# Antibody Fv design against ribosome-binding factor A

Ribosome-binding factor A is a bacterial protein that helps the small ribosomal subunit mature. The site considered here spans helices and a loop, where hydrophobic side chains lie among charged and polar ones.

Target sequence: MSSKSADKHPYPRSARVNEILREVISDVIVRLEDLDDRLGLLTVTGVETTPDLRHATVFFDSLTPEAKAGLEDRRVQIQGQVNAQTKMKRTPKLDFRIDPAVRSGESVEEIIRRLHAEDEQN

Starting Fv: VH: QVQLQQSGAEVKKPGESLKISCEASGYTSPDLYIGWVRQMPGKGLEWMGIIEPEDSSKRYSPPFQGQVTITADRSITTAYLEWSSLKASDTAMYYCAREDFGLSENDQPPWGQGTLVTVSS VL: DIQMTQSPDSLAVSLGERATINCESSQTLFHPTIRRNSLAWYQQKPGQPPKLLISWASRRASGVPDRFSGSGSGTSFTLTISSLQAEDVAVYYCQQYFRKYKTFGQGTRLEIK

Folding the sequences together gives this model.
């Protein structure tokens, strides 16, 4: 029995992959926080994959230089654990970045709205 | 799948050193984490710390920091718990366990059978 | 450090009746990213290592009978045995594994009335 969707909308499939990866990557990182003080307390706010699944950007609500260094040192380990949990045919290469949109608790739409309001005041 | 085999019971005197072991077998996963748990006679469970045998990264529960040493030998996938100078208050059962609650898996995480350490003059 | 307090310390329940054990943490155990509570329940019988019953507050471990269920969120959690069996006589522990350090509750001894 083949599992497939007749729906060709990229957002639903892309959104499901991103959410699966966010959960799994969060779980892997939480375990590593137990062992590596450089990481501190990390929260993954989102994951964005390329359509070919070769690359994924992992966003955090905060990311110190020490935490980024710790994640980079463990990149291959993290990718291996993600592959083990997801059974993906290809494990994306991970890039770790701070989430500029969620740092203040705002969405991109909220940030744009605020900037427009600030421009009108000034 | 993963099984944890601990070294045998020990009877020691205060001041002696001791190293007990926890060997993992059947391991095929890249995310093996081993925790140590103490249970004093008639008492509850106390988490002592965790180690990743692959790179010896570790963390101690604060009461155990400086009181015991957790080490590993990645070539035989074995974790160790070590005292440089035993005290009578170290008398307890010591368990090792896999520290892993995967999001998609509900398997029983393996526990070692326990190592009873008795320290008396 | 997160404190874990169980209640009651001991409990006697008749065969076939419901047993309820409570666990309270000094801080929330809810992880906002993975959207789960980092709370486990263990059963320990004399002379044996602990056995996992429940992880993530409510997920029953493999091989654990349906009569065991976990509930709660945040700081308050409950283990329920819906119909007590003779083999359920044990000490039960909750454990938090939220971040860095793990903490067990002090344990609850369950006996047949």
């Amino acid at each position: 029995m083949s599992s497939k969707s007749a729906d060709k909308h990229p957002y639903p499939r892309s959104a499901r992959v991103n959410e699966i990866l966010r959960e799994v990557i969060s779980d892997v990182i939480v375990r590593l926080e137990d062992l590596d003080d450089r990481l501190g307390l990390l929260t993954v706010t989102g994951v964005e994959t390329t359509p070919d699944l070769r690359h994924a950007t992992v966003f955090f609500d905060s990311l110190t230089p020490e935490a980024k260094a710790g994640l980079e040192d463990r990149r291959v380990q993290i990718q291996g654990q993600v592959n083990a949990q997801t059974k993906m045919k290809r494990t994306p290469k991970l890039d770790f970045r701070i989430d500029p949109a969620v740092r203040s608790g705002e969405s991109v739409e909220e940030i744009i709205r605020r900037l427009h309001a600030e421009d009108e005041q000034n | 799948q993963v099984q944890l085999q601990q070294s045998g019971a020990e009877v020691k005197k205060p001041g002696e050193s001791l190293k007990i072991s926890c060997e993992a077998s059947g391991y095929t996963s890249p995310d093996l984490y081993i925790g140590w748990v103490r249970q004093m006679p008639g008492k509850g469970l106390e988490w002592m710390g965790i180690i990743e045998p692959e790179d010896s990264s570790k963390r101690y529960s604060p009461p155990f920091q400086g009181q015991v040493t957790i080490t590993a030998d990645r070539s035989i996938t074995t974790a160790y718990l070590e005292w440089s100078s035993l005290k009578a208050s170290d008398t307890a059962m010591y368990y090792c366990a896999r520290e892993d609650f995967g999001l998609s898996e509900n398997d029983q995480p393996p526990w070692g059978q326990g190592t009873l350490v008795t320290v008396s003059s | 450090d997160i404190q874990m307090t169980q209640s009651p310390d001991s409990l006697a329940v008749s065969l076939g009746e419901r047993a309820t054990i409570n666990c309270e943490s000094s801080q929330t155990l809810f992880h906002p990213t993975i959207r789960r509570n980092s709370l486990a329940w263990y059963q320990q019988k004399p002379g044996q290592p602990p056995k996992l019953l429940i992880s993530w507050a409510s997920r029953r471990a493999s091989g654990v009978p349906d009569r065991f269920s976990g509930s709660g969120s945040g700081t308050s959690f409950t283990l329920t045995i819906s119909s007590l069996q003779a083999e359920d006589v044990a000490v039960y522990y909750c454990q938090q594994y939220f971040r860095k350090y793990k903490t067990f509750g002090q344990g609850t001894r369950l006996e047949i009335k």

HC and LC mark the antibody's heavy and light chains, and residues without either label belong to the target. Numbering is sequential along each chain. All structures and binding effects were computed predictions, plausible but never measured.

1. HC Tyr33→Asp, in CDR-H1, ranked far lower than the starting design. The tyrosine had rested against Leu35 and hydrogen-bonded to Gln81, whereas the variant could not be placed reliably. A short, charged side chain was probably a poor replacement for an aromatic ring beside a leucine.

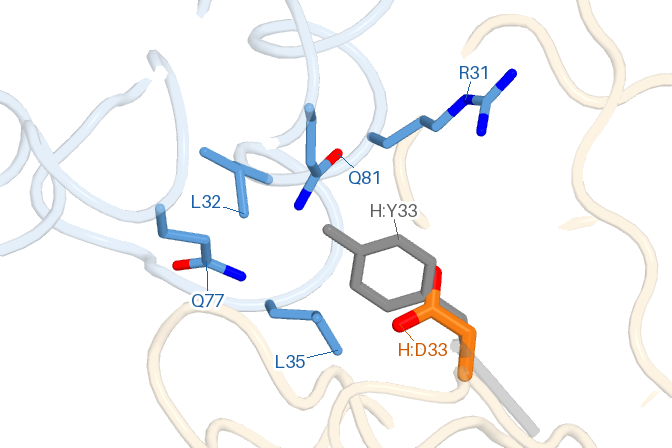
HC Tyr33→Asp near Arg31, Leu35 and Gln81, with the old side chain gray, the new one orange and target residues blue. Throughout, dashed lines are the polar contacts of just the one model drawn; the discussion ignores those that don't recur across predictions.

2. With LC Arg99→Lys, in CDR-L3, predicted affinity decreased sharply. The arginine had packed against Leu41, and no dependable pose emerged with lysine. Since the charge was preserved, arginine's reach or flat guanidinium group may have mattered.

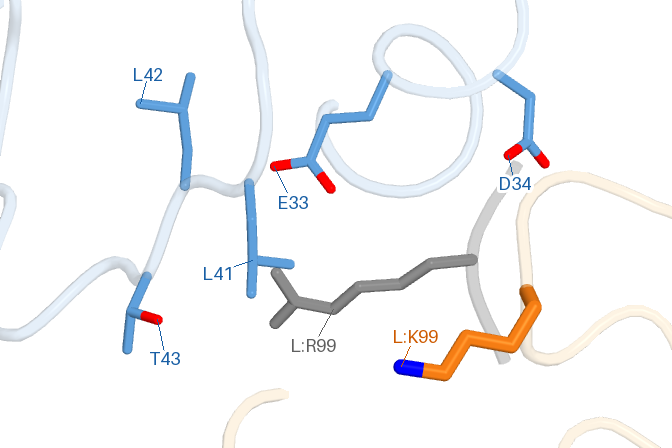
LC Arg99→Lys near Glu33, Asp34 and Leu41.

3. LC Arg99→Leu was predicted to diminish binding greatly. Leucine might seem a natural partner for Leu41, but the binding geometry became uncertain. Together with the previous round, this suggested that neither hydrophobicity nor positive charge alone could replace arginine.

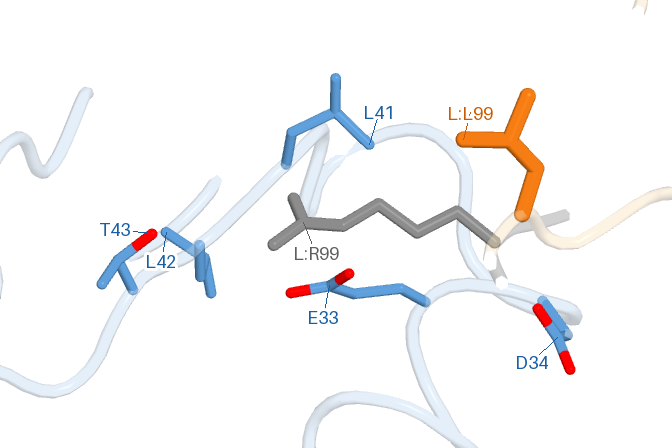
LC Arg99→Leu beside Glu33, Asp34 and Leu41.

4. HC Arg59→Tyr + HC Phe101→Arg ranked far lower, leaving the starting design as the parent sequence. In CDR-H2, HC Arg59 had formed a salt bridge with Asp37 and hydrogen bonds to the Glu33 and Asp34 backbone. In CDR-H3, the HC Phe101 backbone had bonded to Arg31. Removing a positive charge from an acidic patch and adding one near Arg31 could each have hurt, but there was no reliable pose to inspect.

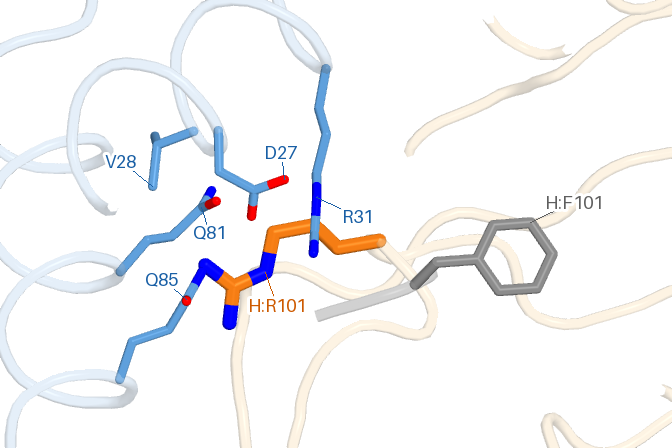
HC Phe101→Arg near Asp27, Arg31 and Gln81.

5. HC Leu103→Arg + LC Arg35→Ser was predicted to boost binding, and both substitutions were carried forward. In CDR-H3, the leucine had lain against acidic Glu23 and Asp27; arginine formed a salt bridge with Asp27, despite nearby Arg31. In CDR-L1, serine gave up a salt bridge to Glu19 but removed a like charge near Arg22. The pose shifted, bringing LC His31 into a hydrogen bond with Glu33 and LC Phe98 against Leu41, while hydrogen bonds to Arg22 and Arg31 were lost. Better charge matching was plausible, though neither substitution could be credited alone.

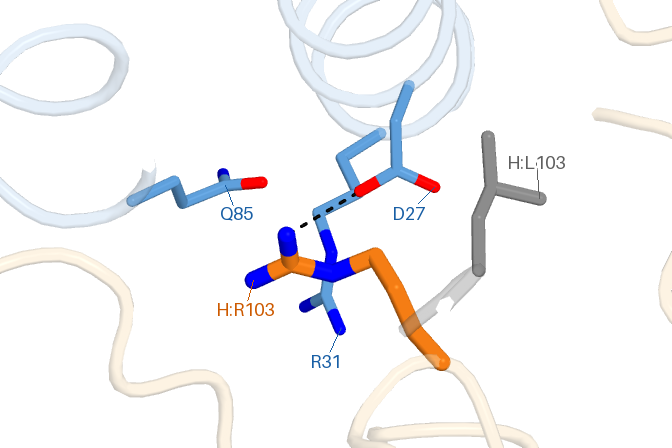
HC Leu103→Arg among Asp27, Arg31 and Gln85.

6. Predicted affinity decreased steeply with HC Arg103→Asp + LC His31→Tyr. In the parent sequence, the arginine had paired with Asp27, while the CDR-L1 histidine touched Val30 and Leu41 and bonded to Glu33. The variant gave no trustworthy complex. Repulsion from Asp27, crowding by the larger ring, or both may have been responsible.

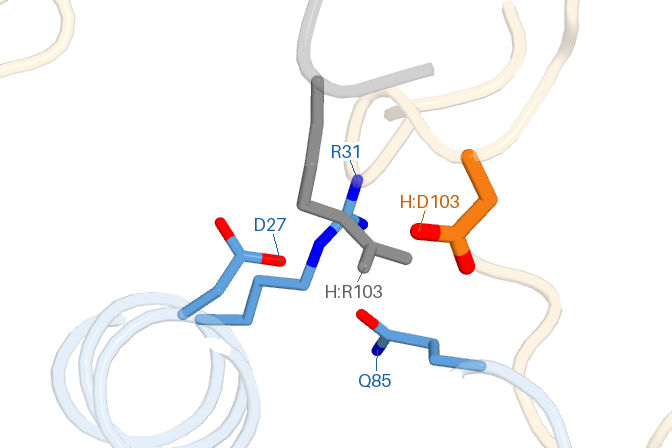
HC Arg103→Asp among Asp27, Arg31 and Gln85.

7. HC Ser57→Tyr, in CDR-H2, ranked much lower than the parent sequence. Serine had sat against Leu35, and the tyrosine variant's placement was uncertain. There may have been too little room for a bulky ring.

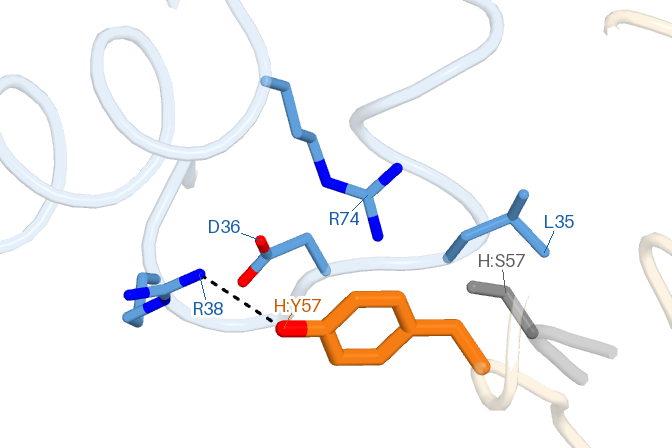
HC Ser57→Tyr near Leu35, Asp36 and Arg74.

8. LC Phe98→Leu, in CDR-L3, was predicted to diminish binding. Phenylalanine had leaned on Leu41, which the smaller leucine only grazed. Neighbouring LC Arg99 also lost a salt bridge to Glu33. New contacts elsewhere, with Arg31 and Val44, apparently did not compensate.

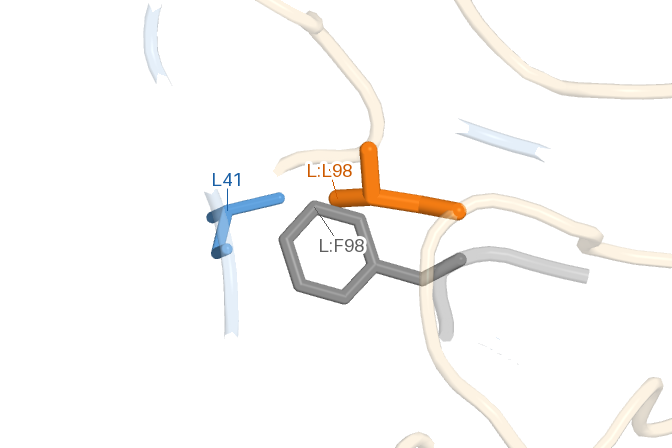
LC Phe98→Leu beside Leu41.

9. HC Arg103→Gly ranked lower. Without a side chain, this position lost its packing against Asp27 and Arg31 and its salt bridge, and merely brushed Gln85. LC Arg36 paired with Asp27 instead, so the decline may have reflected lost packing or a more flexible loop as well as charge.

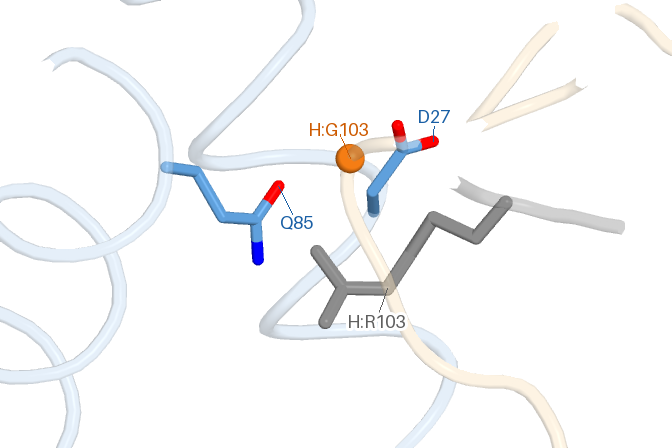
HC Arg103→Gly near Asp27 and Gln85.

10. With HC Ile50→Thr + LC Ile34→Asn, predicted affinity increased, and the pair entered the parent sequence. In CDR-H2, threonine settled against Leu35, which isoleucine had hardly reached. In CDR-L1, asparagine kept the contacts with Ser26 and Val30 and added a hydrogen bond to Asp27, a reasonable fit for a partly polar helix face. Elsewhere, HC Glu99 paired with Arg31 and LC Thr33 bonded to Glu33, while LC Phe98 left Leu41 and LC Arg99 lost its Glu33 salt bridge. Either substitution could have driven the gain.

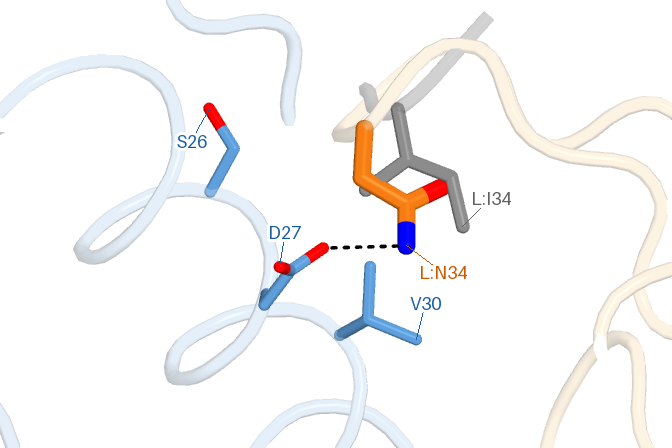
LC Ile34→Asn beside Ser26, Asp27 and Val30.

11. HC Thr50→Ser ranked lower than the new parent sequence. Threonine had packed against Leu35, but serine made no lasting target contact. Both carry a hydroxyl, so threonine's extra methyl group probably supplied the useful packing.

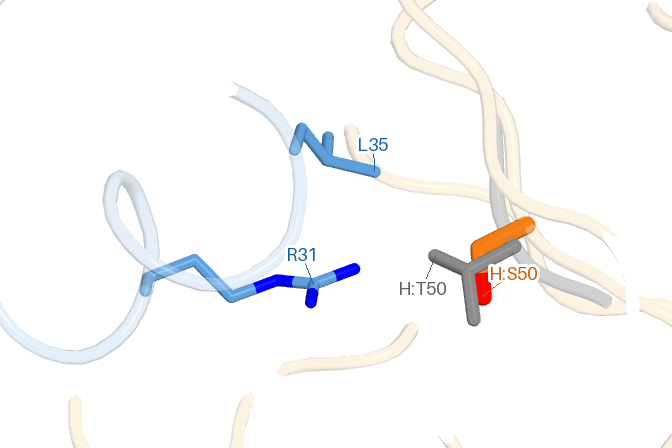
HC Thr50→Ser near Arg31 and Leu35.

12. HC Asp31→Thr + LC His31→Arg was predicted to diminish binding. In CDR-H1, threonine kept aspartate's contact with Gln81, added a hydrogen bond to it and reached Gln77. Where histidine had touched Val30 and bonded to Glu33, arginine bonded to the Val30 backbone and formed salt bridges with Glu33 and Asp34. These richer contacts did not explain the decline, although LC Thr33 lost its packing against Ser26 and LC Arg99 left Leu41.

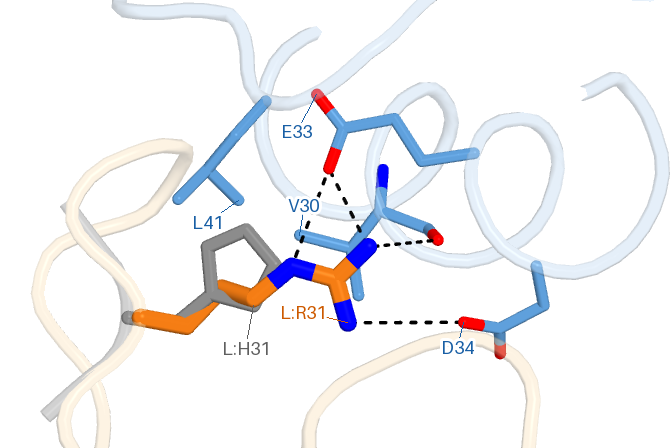
LC His31→Arg among Val30, Glu33, Asp34 and Leu41.

13. HC Gly102→Pro, in CDR-H3, ranked higher and was carried forward. Neither residue touched the target consistently, but HC Tyr33 gained a hydrogen bond to the Arg31 backbone. Proline restricts backbone motion and may have helped indirectly by holding the loop in a suitable shape.

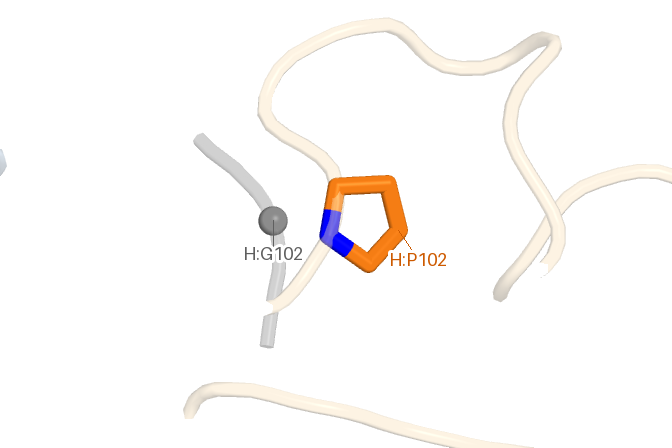
Close-up of HC Gly102→Pro.

14. LC Ser35→Phe left predicted affinity essentially unchanged, and the parent sequence kept serine. The ring reached Thr43, where serine had made no stable contact, while HC Arg103 lost its contact with Gln85. The changes may have offset each other, or both may have mattered little.

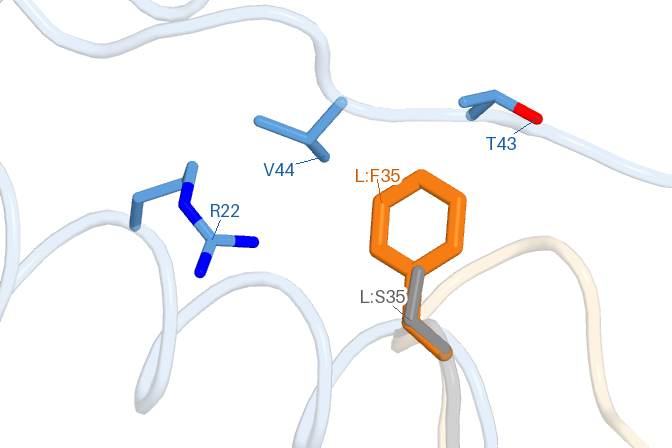
LC Ser35→Phe near Arg22, Thr43 and Val44.

15. Predicted affinity decreased with HC Pro30→Leu + LC Arg99→Lys. In CDR-H1, proline had only brushed Gln77, and leucine made similarly faint contacts along that helix. Lysine exchanged arginine's packing against Leu41 for a hydrogen bond to the Gly40 backbone. This agreed with the preference for arginine in round 2, although losing the proline could also have contributed.

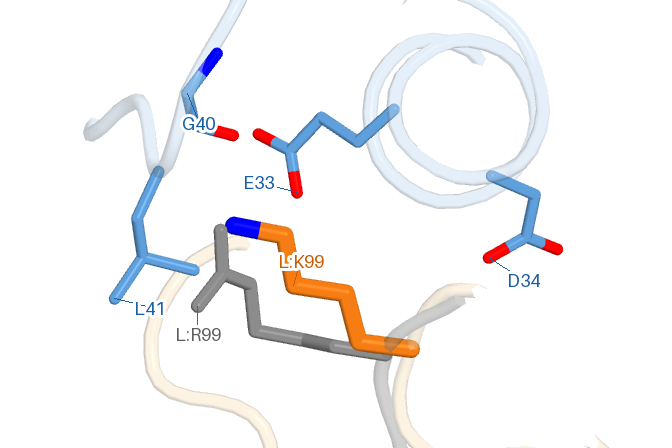
LC Arg99→Lys near Glu33, Asp34, Gly40 and Leu41.

The best design came from round 13 and combined HC Ile50→Thr + HC Gly102→Pro + HC Leu103→Arg + LC Ile34→Asn + LC Arg35→Ser. It ranked far higher than the start, and its interface was predicted with moderate confidence.

Final Fv: VH: QVQLQQSGAEVKKPGESLKISCEASGYTSPDLYIGWVRQMPGKGLEWMGTIEPEDSSKRYSPPFQGQVTITADRSITTAYLEWSSLKASDTAMYYCAREDFPRSENDQPPWGQGTLVTVSS VL: DIQMTQSPDSLAVSLGERATINCESSQTLFHPTNSRNSLAWYQQKPGQPPKLLISWASRRASGVPDRFSGSGSGTSFTLTISSLQAEDVAVYYCQQYFRKYKTFGQGTRLEIK

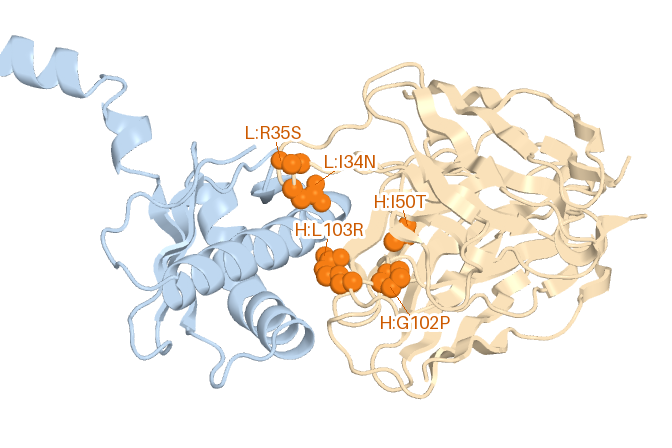
The final complex, with the target pale blue, the binder pale orange and side chains that differ from the start as orange spheres.

The predictions favored closely fitted packing around Leu35 and Leu41. Leu35 was met by aromatic HC Tyr33, branched HC Thr50 and small HC Ser57, and Leu41 by LC Pro32 and the long side chain of LC Arg99. Along the helix from Ser26 to Glu33, LC His31, LC Thr33 and LC Asn34 supplied polar side chains that could both pack and hydrogen-bond.

Complementary charges surrounded these contacts. HC Glu52 and HC Asp55 faced Arg74, HC Arg59 and LC Lys100 faced Asp37, LC Lys102 faced Asp34, and LC Arg36 faced Asp27, though none was substituted on its own. In CDR-H3, the predictions favored HC Pro102 and HC Arg103 over glycine, even though that arginine ended against Gln85 without its earlier salt bridge. LC position 35 tolerated either serine or phenylalanine.

The predictions argued against aspartate at HC position 33, serine at HC position 50, a bulky ring at HC position 57, leucine at LC position 98, and lysine or leucine at LC position 99. They also favored preserving existing packing, since extra salt bridges and hydrogen bonds did not always make a design rank higher.